Interviewer: The target is the type VI secretion system lipoprotein TssJ: MLPTSLIKTMRWLMPFIAISLTGCGVAQSVTDGTKSAFNSVFYKKIKILHLDFTARETLNIDARENNPLSEPVVVRVYQLKDRKIFDKTVYMQLLQDDSSILKDDMLASRDVVVKPGGDASLDMPMEEAAQFVAVVGLFRHPDEVNSTWKQVIKRSDLDPDKPRTLEAGENHLTLQPLKDN

The starting nanobody, numbered sequentially, is: QVQLVESGGGLVQAGGSLRLSCAASGRTLRNYTVGWFRQAPGKEREFVAAISLIIGSTYYADSVKGRFTISRDNAKNTVYLQMNSLKPEDTAVYYCAAGFLPYYGYPPEDKYDYWGQGTQVTVSS

In silico complex, binder last:
Amino acid sequence: MLPTSLIKTMRWLMPFIAISLTGCGVAQSVTDGTKSAFNSVFYKKIKILHLDFTARETLNIDARENNPLSEPVVVRVYQLKDRKIFDKTVYMQLLQDDSSILKDDMLASRDVVVKPGGDASLDMPMEEAAQFVAVVGLFRHPDEVNSTWKQVIKRSDLDPDKPRTLEAGENHLTLQPLKDN
Amino acid sequence: QVQLVESGGGLVQAGGSLRLSCAASGRTLRNYTVGWFRQAPGKEREFVAAISLIIGSTYYADSVKGRFTISRDNAKNTVYLQMNSLKPEDTAVYYCAAGFLPYYGYPPEDKYDYWGQGTQVTVSS
């Protein structure tokens, strides 16, 4: 994750290397090299994937029970080359056979346990070939109607200065909107 | 389809130790609860220990607490039962079983979908 001060500087300084000093190809190449260094920061190169998780007090329940108890939920994070197979995979297939089903796409995976009303964080090395980050809640009785037991974040939407947070609820995950930090 | 194969059974003196292995093929166990059950001649099969591979929690029957330890090696797709301080009463055929249970706790015996063939453990005095 890049330092917060560098990110703030990027927001302030973004337009001031007025690229526009000259219109020649060599200057463009040098300017592009400088923009490439800034674009490395602006392209939001990620060496460590960081995700935050928060949970509702009512977590991972089976509402069909007379007195449904909140339980911890395992959240599994995949780094994928491609999302197509993951998007079509139904909950039970994924849980029973994720290694086989995602073998060609899965570059890395990591589990984190989130407790009712609790918070958790995950850090893992960001795979260079990863194009998507898929997040699954291993719920007792997942929301399969809306498929909210899973979420996918595009690599291009990740910002090391604005780590994403997912909220876990009764049977679903919600990707929280970005906040200013 | 999961196939389970137990190994590591045998004859051991009272007070001795054995380590049972439950190796799975066909699918990874990482999403399952794996349990050990045992059945002595003329008795009903009884629960021994379980490990939830999703949550990582472990569970033991009172008769084996402090003496038996269940563990796993995900790279080998194998669950182990380390049995220490063995007693003649531990003599039984030991079965491993796998069931899918994505919540806190372990499955009731009838919710284990896959069973091994069993391995004999005999504890002599």

Designer: All structures and outcomes here come from comparing computed predictions, not from measurement.

Interviewer: The first trial is p.Asn31Asp, in the binder's CDR1. What happens?

Designer: The modelled interaction gets weaker. Neither version has a dependable placement on the target, so contacts cannot explain why. The starting design remains the incumbent, the best so far.

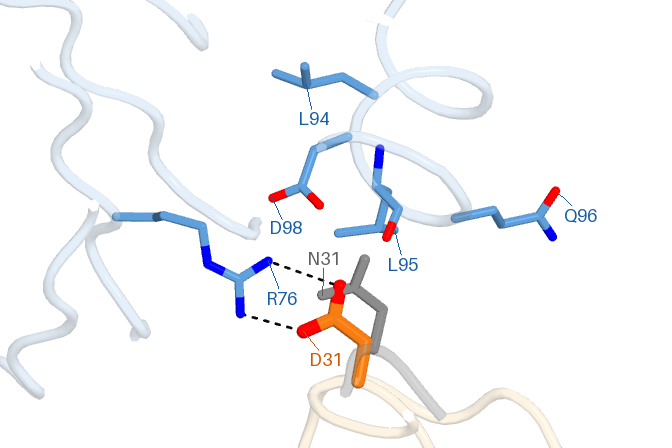
The p.Asn31Asp site near target Arg76 and Leu95, with the old side chain gray, the new one orange and target residues blue. The close-ups each come from a single predicted structure, whose polar contacts are dashed; some don't hold up in repeat predictions, and the text doesn't count them.

Interviewer: And p.Phe100Leu, in CDR3?

Designer: That strengthens the modelled interaction and becomes the incumbent. The nanobody now has a credible placement, with Leu100 against the target's helical Leu95 and Gln96. A smaller, branched hydrophobic side chain may fit this helix more easily than a ring.

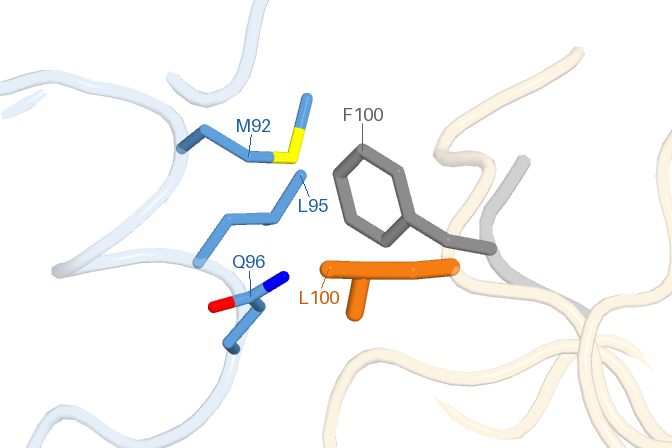
The p.Phe100Leu site with target Met92, Leu95 and Gln96.

Interviewer: What about p.Ile54Ser, in CDR2?

Designer: The modelled interaction weakens, so Ile54 stays. Isoleucine rests against target Leu138, whereas serine only grazes target Arg76 and Asp111. Losing that hydrophobic contact probably accounts for it.

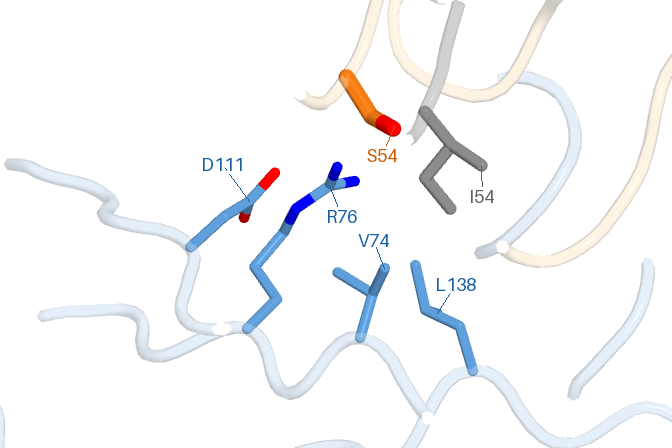
The p.Ile54Ser site with target Arg76, Asp111 and Leu138.

Interviewer: Next come p.Arg27Phe, p.Leu100Trp and p.Tyr104Asp together.

Designer: The modelled interaction is far weaker, and all are dropped. In the incumbent, Arg27 meets target Asp97, Leu100 the helix, and Tyr104 target Glu71. The variant cannot be placed reliably. An aspartate near Glu71 could be repelled, but no substitution is isolated.

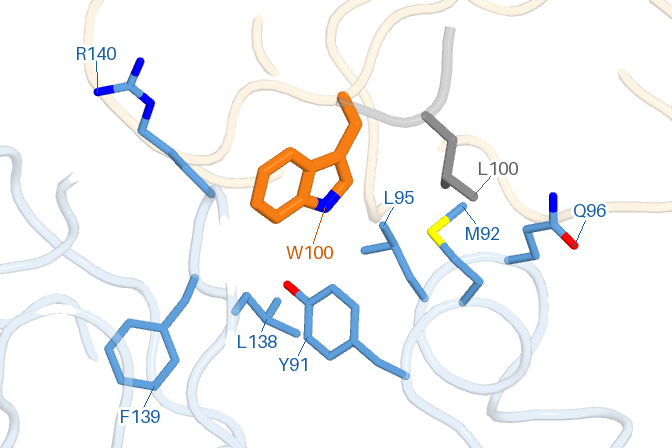
The p.Leu100Trp site with target Met92, Leu95 and Gln96.

Interviewer: How does p.Asn31Gln fare?

Designer: It greatly weakens the modelled interaction, and Asn31 stays. Asparagine lies against target Leu95 and hydrogen-bonds to its backbone and to target Arg76. With glutamine, the binding pose becomes uncertain. The amide is the same but reaches farther, suggesting that length matters here.

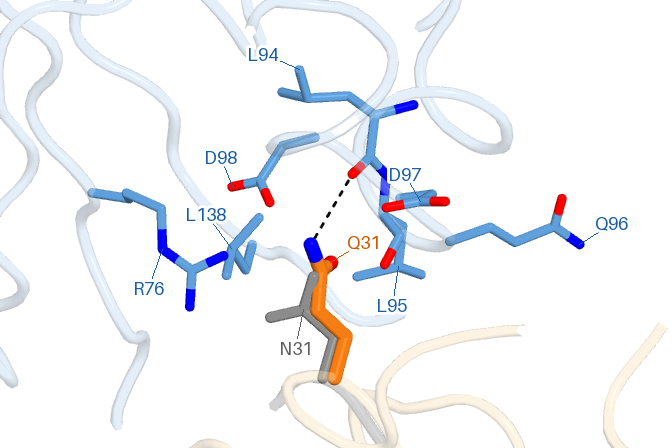
The p.Asn31Gln site with target Arg76 and Leu95.

Interviewer: What does p.Pro102Leu do in CDR3?

Designer: A stronger modelled interaction makes this the incumbent. Pro102 touches target Leu95, while Leu102 has no lasting contact, but the nanobody shifts. Its Leu101 takes up Leu95, and its Arg30 gains a salt bridge to target Asp111. Binder Arg27 moves from target Asp97 to Gln96, which Leu100 releases. The benefit seems indirect, perhaps from freeing the loop of proline's constraint.

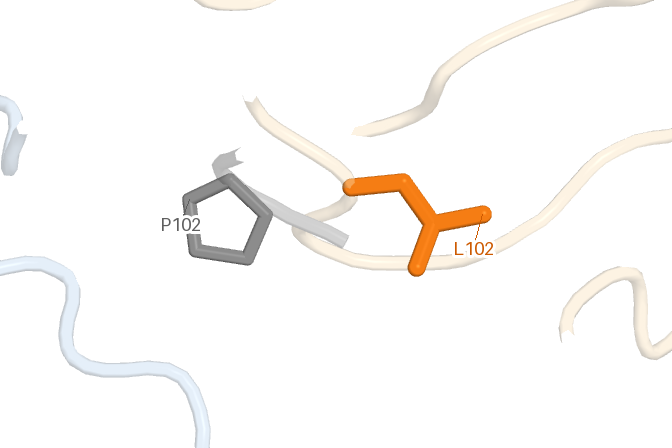
The p.Pro102Leu site, with the old binder overlaid on the new pose and no target residue near enough to draw.

Interviewer: And p.Ile54Tyr?

Designer: The modelled interaction becomes much weaker, so isoleucine is retained. Ile54 now touches target Val74 and Leu138; tyrosine keeps only Val74. Binder Arg27, Leu100 and Tyr103 also lose contacts. Taken with serine, this suggests a site suited to a medium-sized aliphatic side chain.

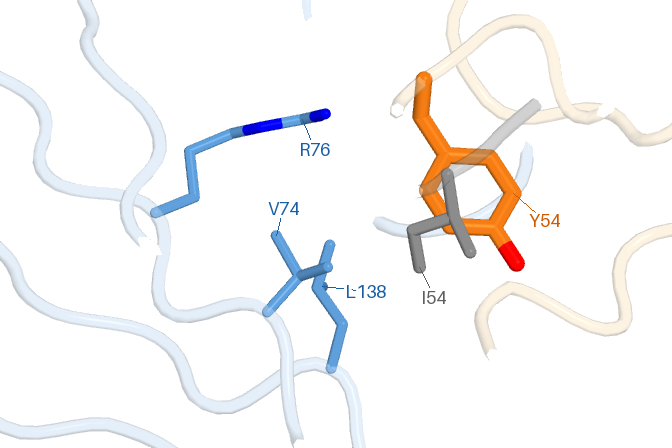
The p.Ile54Tyr site with target Val74, Arg76 and Leu138.

Interviewer: What if p.Leu100Phe restores the original residue?

Designer: That weakens the modelled interaction, and Leu100 stays. Phenylalanine keeps target Met92 and Leu95 and adds Gln96, while binder Leu101 gains target Leu138. These added contacts do not explain the decline, but leucine is preferred in both backgrounds.

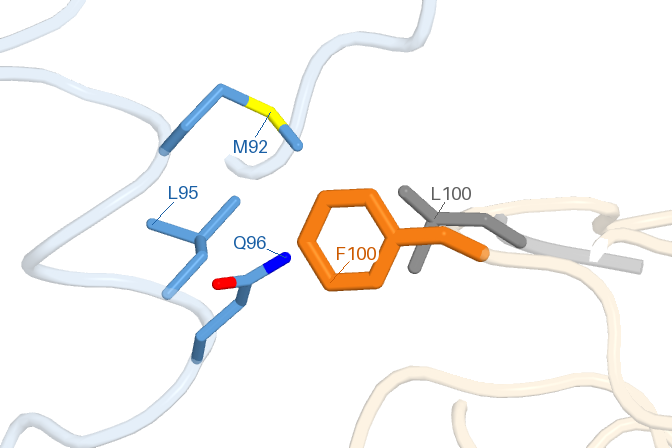
The p.Leu100Phe site with target Met92, Leu95 and Gln96.

Interviewer: Farther along CDR3, what about p.Lys111His?

Designer: The modelled interaction is weaker, so lysine remains. Binder Lys111 forms a salt bridge with target Glu65, despite the like charge of target Arg140 nearby. Histidine, shorter and mostly neutral, holds no persistent contact. The bridge apparently outweighs the repulsion.

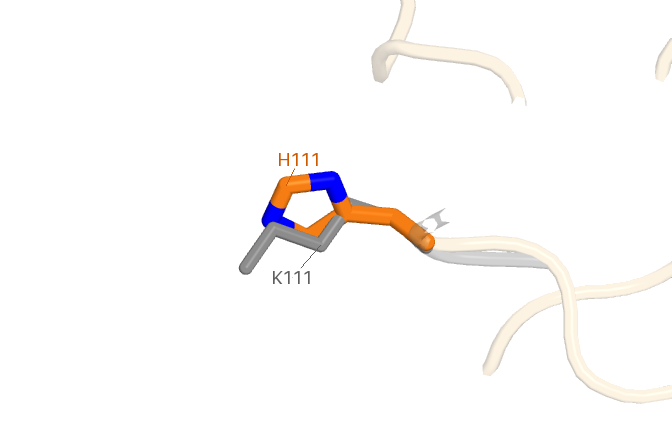
The p.Lys111His site, with the old binder overlaid on the new pose and no target residue near enough to draw.

Interviewer: Then p.Ile55Tyr, in CDR2?

Designer: It gives a weaker modelled interaction and is discarded. Ile55 merely brushes target Pro72 and Val74. Tyrosine settles against Val74, but the nanobody moves. New hydrogen bonds reach target Ser109 and Glu71, while binder Leu100, Leu101 and Tyr103 lose target Met92, Leu95 and Pro72, respectively. That appears to be a poor trade.

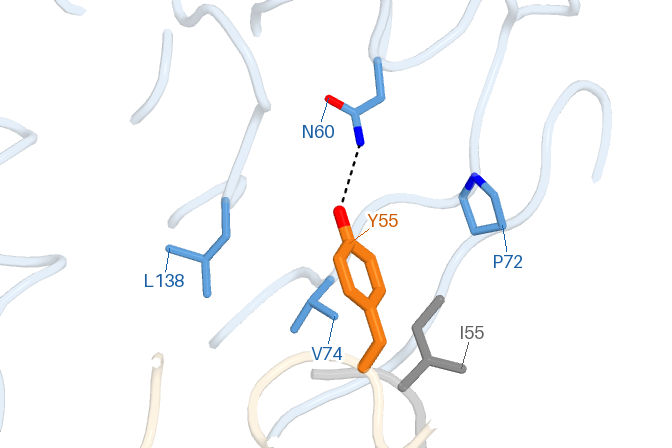
The p.Ile55Tyr site with target Pro72 and Val74.

Interviewer: How do p.Arg30Lys, p.Asn31Phe and p.Leu100Gly work together?

Designer: They leave the modelled interaction far weaker, and the incumbent stands. No trustworthy pose remains. The trial disturbs Arg30's salt bridges to target Asp98 and Asp111, Asn31's hydrogen bonds and Leu100's helix contacts at once, so blame cannot be apportioned.

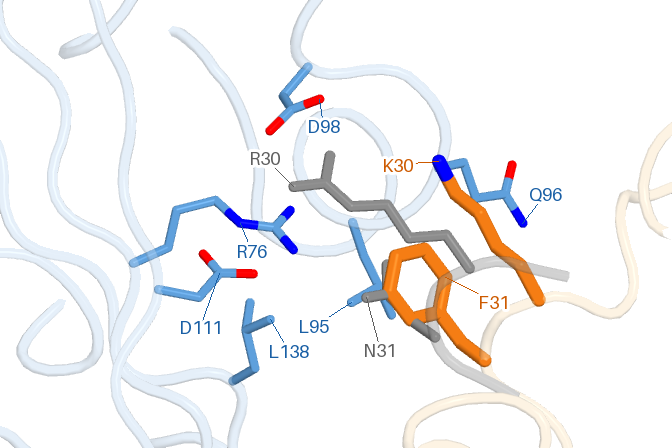
The p.Arg30Lys and p.Asn31Phe sites with target Arg76, Leu95, Asp98 and Asp111.

Interviewer: What comes of p.Tyr103Phe, in CDR3?

Designer: The modelled interaction weakens, and tyrosine stays. Tyr103 lies along target Glu71 through Val74 and Arg140, hydrogen-bonding to the backbone of target Val74 and Leu138. Phenylalanine only skims Glu71 and Arg140, and binder Leu100 loses target Met92. The hydroxyl probably anchors the ring.

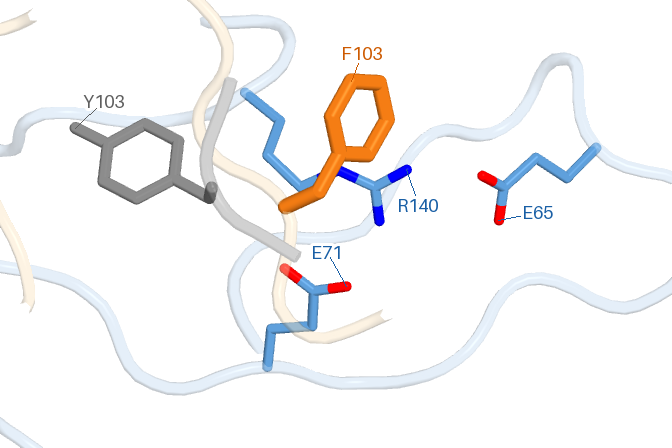
The p.Tyr103Phe site with target Glu65, Glu71 and Arg140, the old binder overlaid on the new pose.

Interviewer: And p.Tyr104Gly with p.Tyr106Ala and p.Pro108Leu?

Designer: This CDR3 set weakens the modelled interaction and is dropped. Only Tyr104 has a steady contact beforehand, with target Pro72, and glycine loses it. Despite gains elsewhere, binder Tyr103 also leaves Pro72, and Leu101 leaves target Leu95. Lost ring packing may contribute, though the substitutions are not separated.

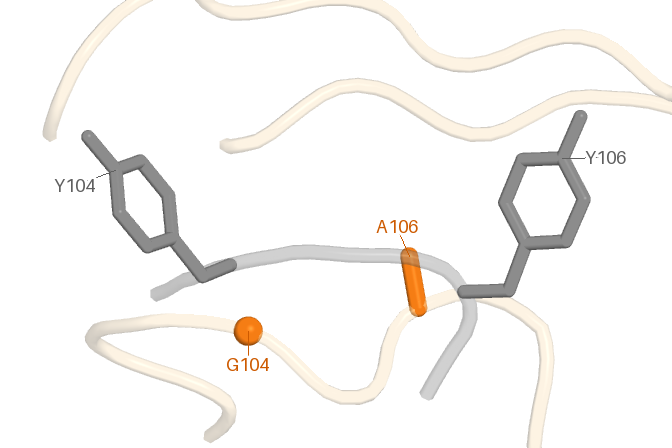
The p.Tyr104Gly and p.Tyr106Ala sites, with the old binder overlaid on the new pose and no target residue near enough to draw.

Interviewer: What about p.Ile55Pro, p.Tyr106Ser and p.Pro107Tyr?

Designer: The modelled interaction gets much stronger, and this becomes the incumbent. Tyr107 hydrogen-bonds to target Glu71, where proline made no steady contact. Neither Pro55 nor Ser106 holds on to the target. Binder Ile54 trades target Val74 for Pro72 and Val113, and Leu101 gains target Leu138. Both the new bond and the repacking could help; the credit belongs to the set.

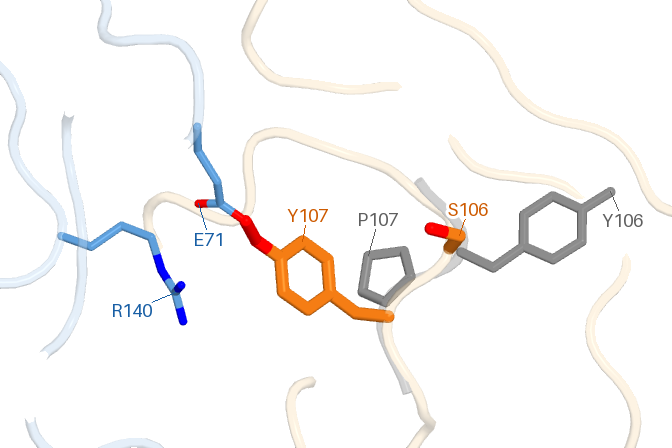
The p.Tyr106Ser and p.Pro107Tyr sites with target Glu71 and Arg140.

Interviewer: Now p.Arg30Leu, p.Tyr103Phe and p.Tyr104Phe?

Designer: Together they make the modelled interaction far weaker, so none is kept. Leu30 cannot form arginine's salt bridges to target Asp98 and Asp111. Phe103 lacks the hydrogen bonds to the target backbone, and Phe104 keeps target Pro72 but loses Glu71. Stripping these polar groups is a plausible cause, although only p.Tyr103Phe has a trial of its own.

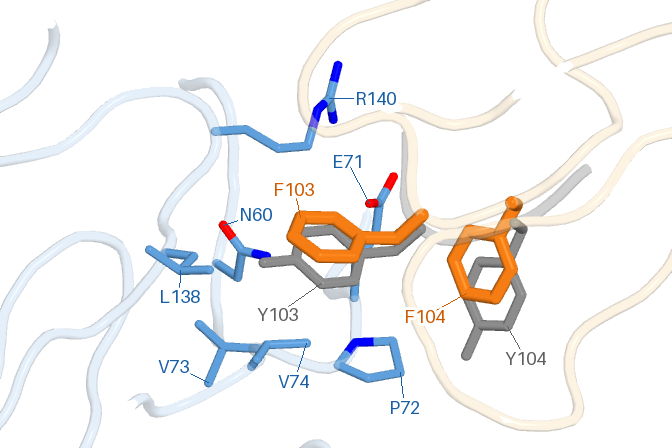
The p.Tyr103Phe and p.Tyr104Phe sites with target Glu71, Pro72, Val74 and Leu138.

Interviewer: What follows from p.Arg27Leu, p.Leu102Trp and p.Tyr107Phe?

Designer: A much weaker modelled interaction, leaving the incumbent unchanged. Leu27 still meets target Gln96. Whereas Leu102 only nears target Arg140, tryptophan presses against Leu138 through Arg140. The pose moves, and binder Leu101 loses Leu138 and Arg140. Phe107 also forfeits the bond to target Glu71. Displacement and the missing hydroxyl may both matter.

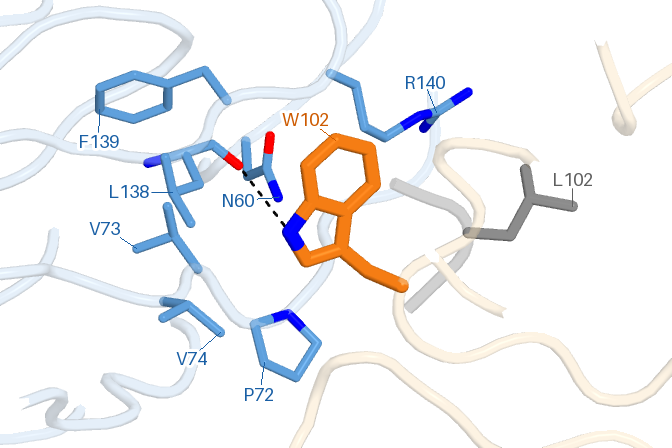
The p.Leu102Trp site with target Leu138, Phe139 and Arg140.

Interviewer: And p.Leu53Phe, in CDR2?

Designer: The modelled interaction gets weaker, so Leu53 remains. Phenylalanine turns a glancing contact with target Val74 into a fuller one, but binder Ile54 loses target Pro72 and Val113. The ring seems to gain at its neighbour's expense.

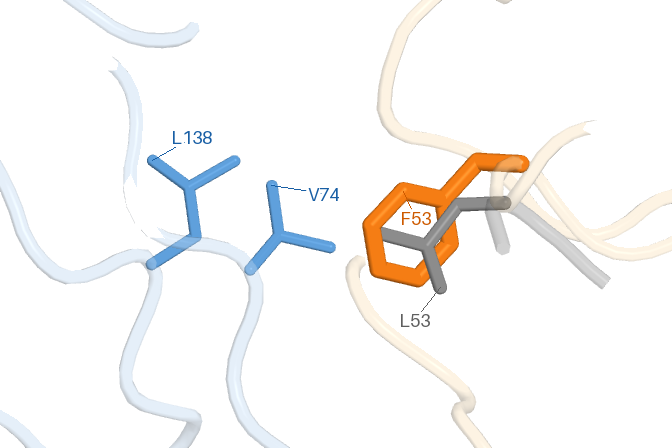
The p.Leu53Phe site with target Val74 and Leu138.

Interviewer: What about p.Asn31Val, p.Leu53Met and p.Tyr107Arg?

Designer: The modelled interaction weakens sharply, and the incumbent holds. The variant's placement is unreliable. Valine cannot reproduce Asn31's side-chain hydrogen bonding, and Tyr107, the partner of target Glu71, is replaced too. Their separate effects, and methionine's, are unknown.

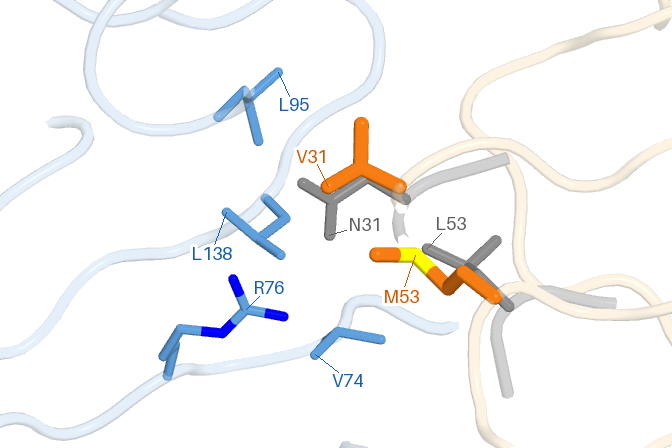
The p.Asn31Val and p.Leu53Met sites with target Val74, Arg76 and Leu95.

Interviewer: Which design is best overall?

Designer: The one carrying p.Ile55Pro, p.Phe100Leu, p.Pro102Leu, p.Tyr106Ser and p.Pro107Tyr. Its modelled interaction is far stronger than the starting design's, and its interface is confidently predicted.

Its sequence is: QVQLVESGGGLVQAGGSLRLSCAASGRTLRNYTVGWFRQAPGKEREFVAAISLIPGSTYYADSVKGRFTISRDNAKNTVYLQMNSLKPEDTAVYYCAAGLLLYYGSYPEDKYDYWGQGTQVTVSS

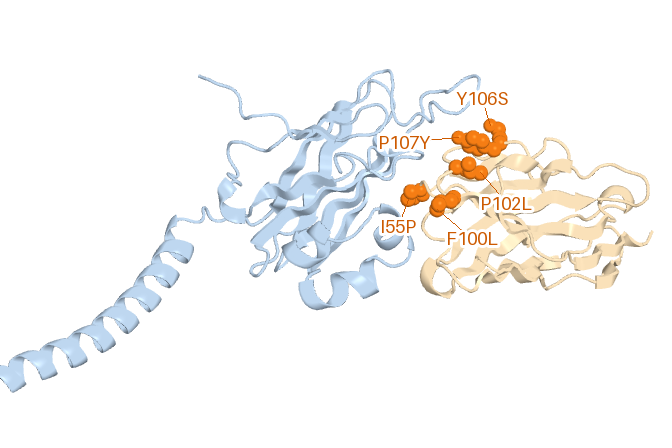
The final complex, with the target pale blue, the binder pale orange and side chains differing from the start as orange spheres.

Interviewer: What does this target want from a binder?

Designer: The predictions favor aliphatic side chains on its hydrophobic patches: binder Leu100 against target Met92 and Leu95, Leu101 against Tyr91, Leu95 and Leu138, and Ile54 against Pro72 and Val113.

They also favor precisely placed polar groups. Binder Tyr103 bonds to the backbone of target Val74 and Leu138, and Asn31 to target Arg76 and the Leu95 backbone. Positive charges suit the target's acids, with binder Arg30 at Asp98 and Asp111, and Lys111 at Glu65. Binder Tyr104 and Tyr107 engage target Glu71, though neither is tested alone.

They disfavor aromatic rings at binder positions 53, 54, 55 and 100, serine at 54, replacing Asn31 or Lys111, and removing Tyr103's hydroxyl. A larger side chain often adds a contact of its own while costing its neighbours theirs.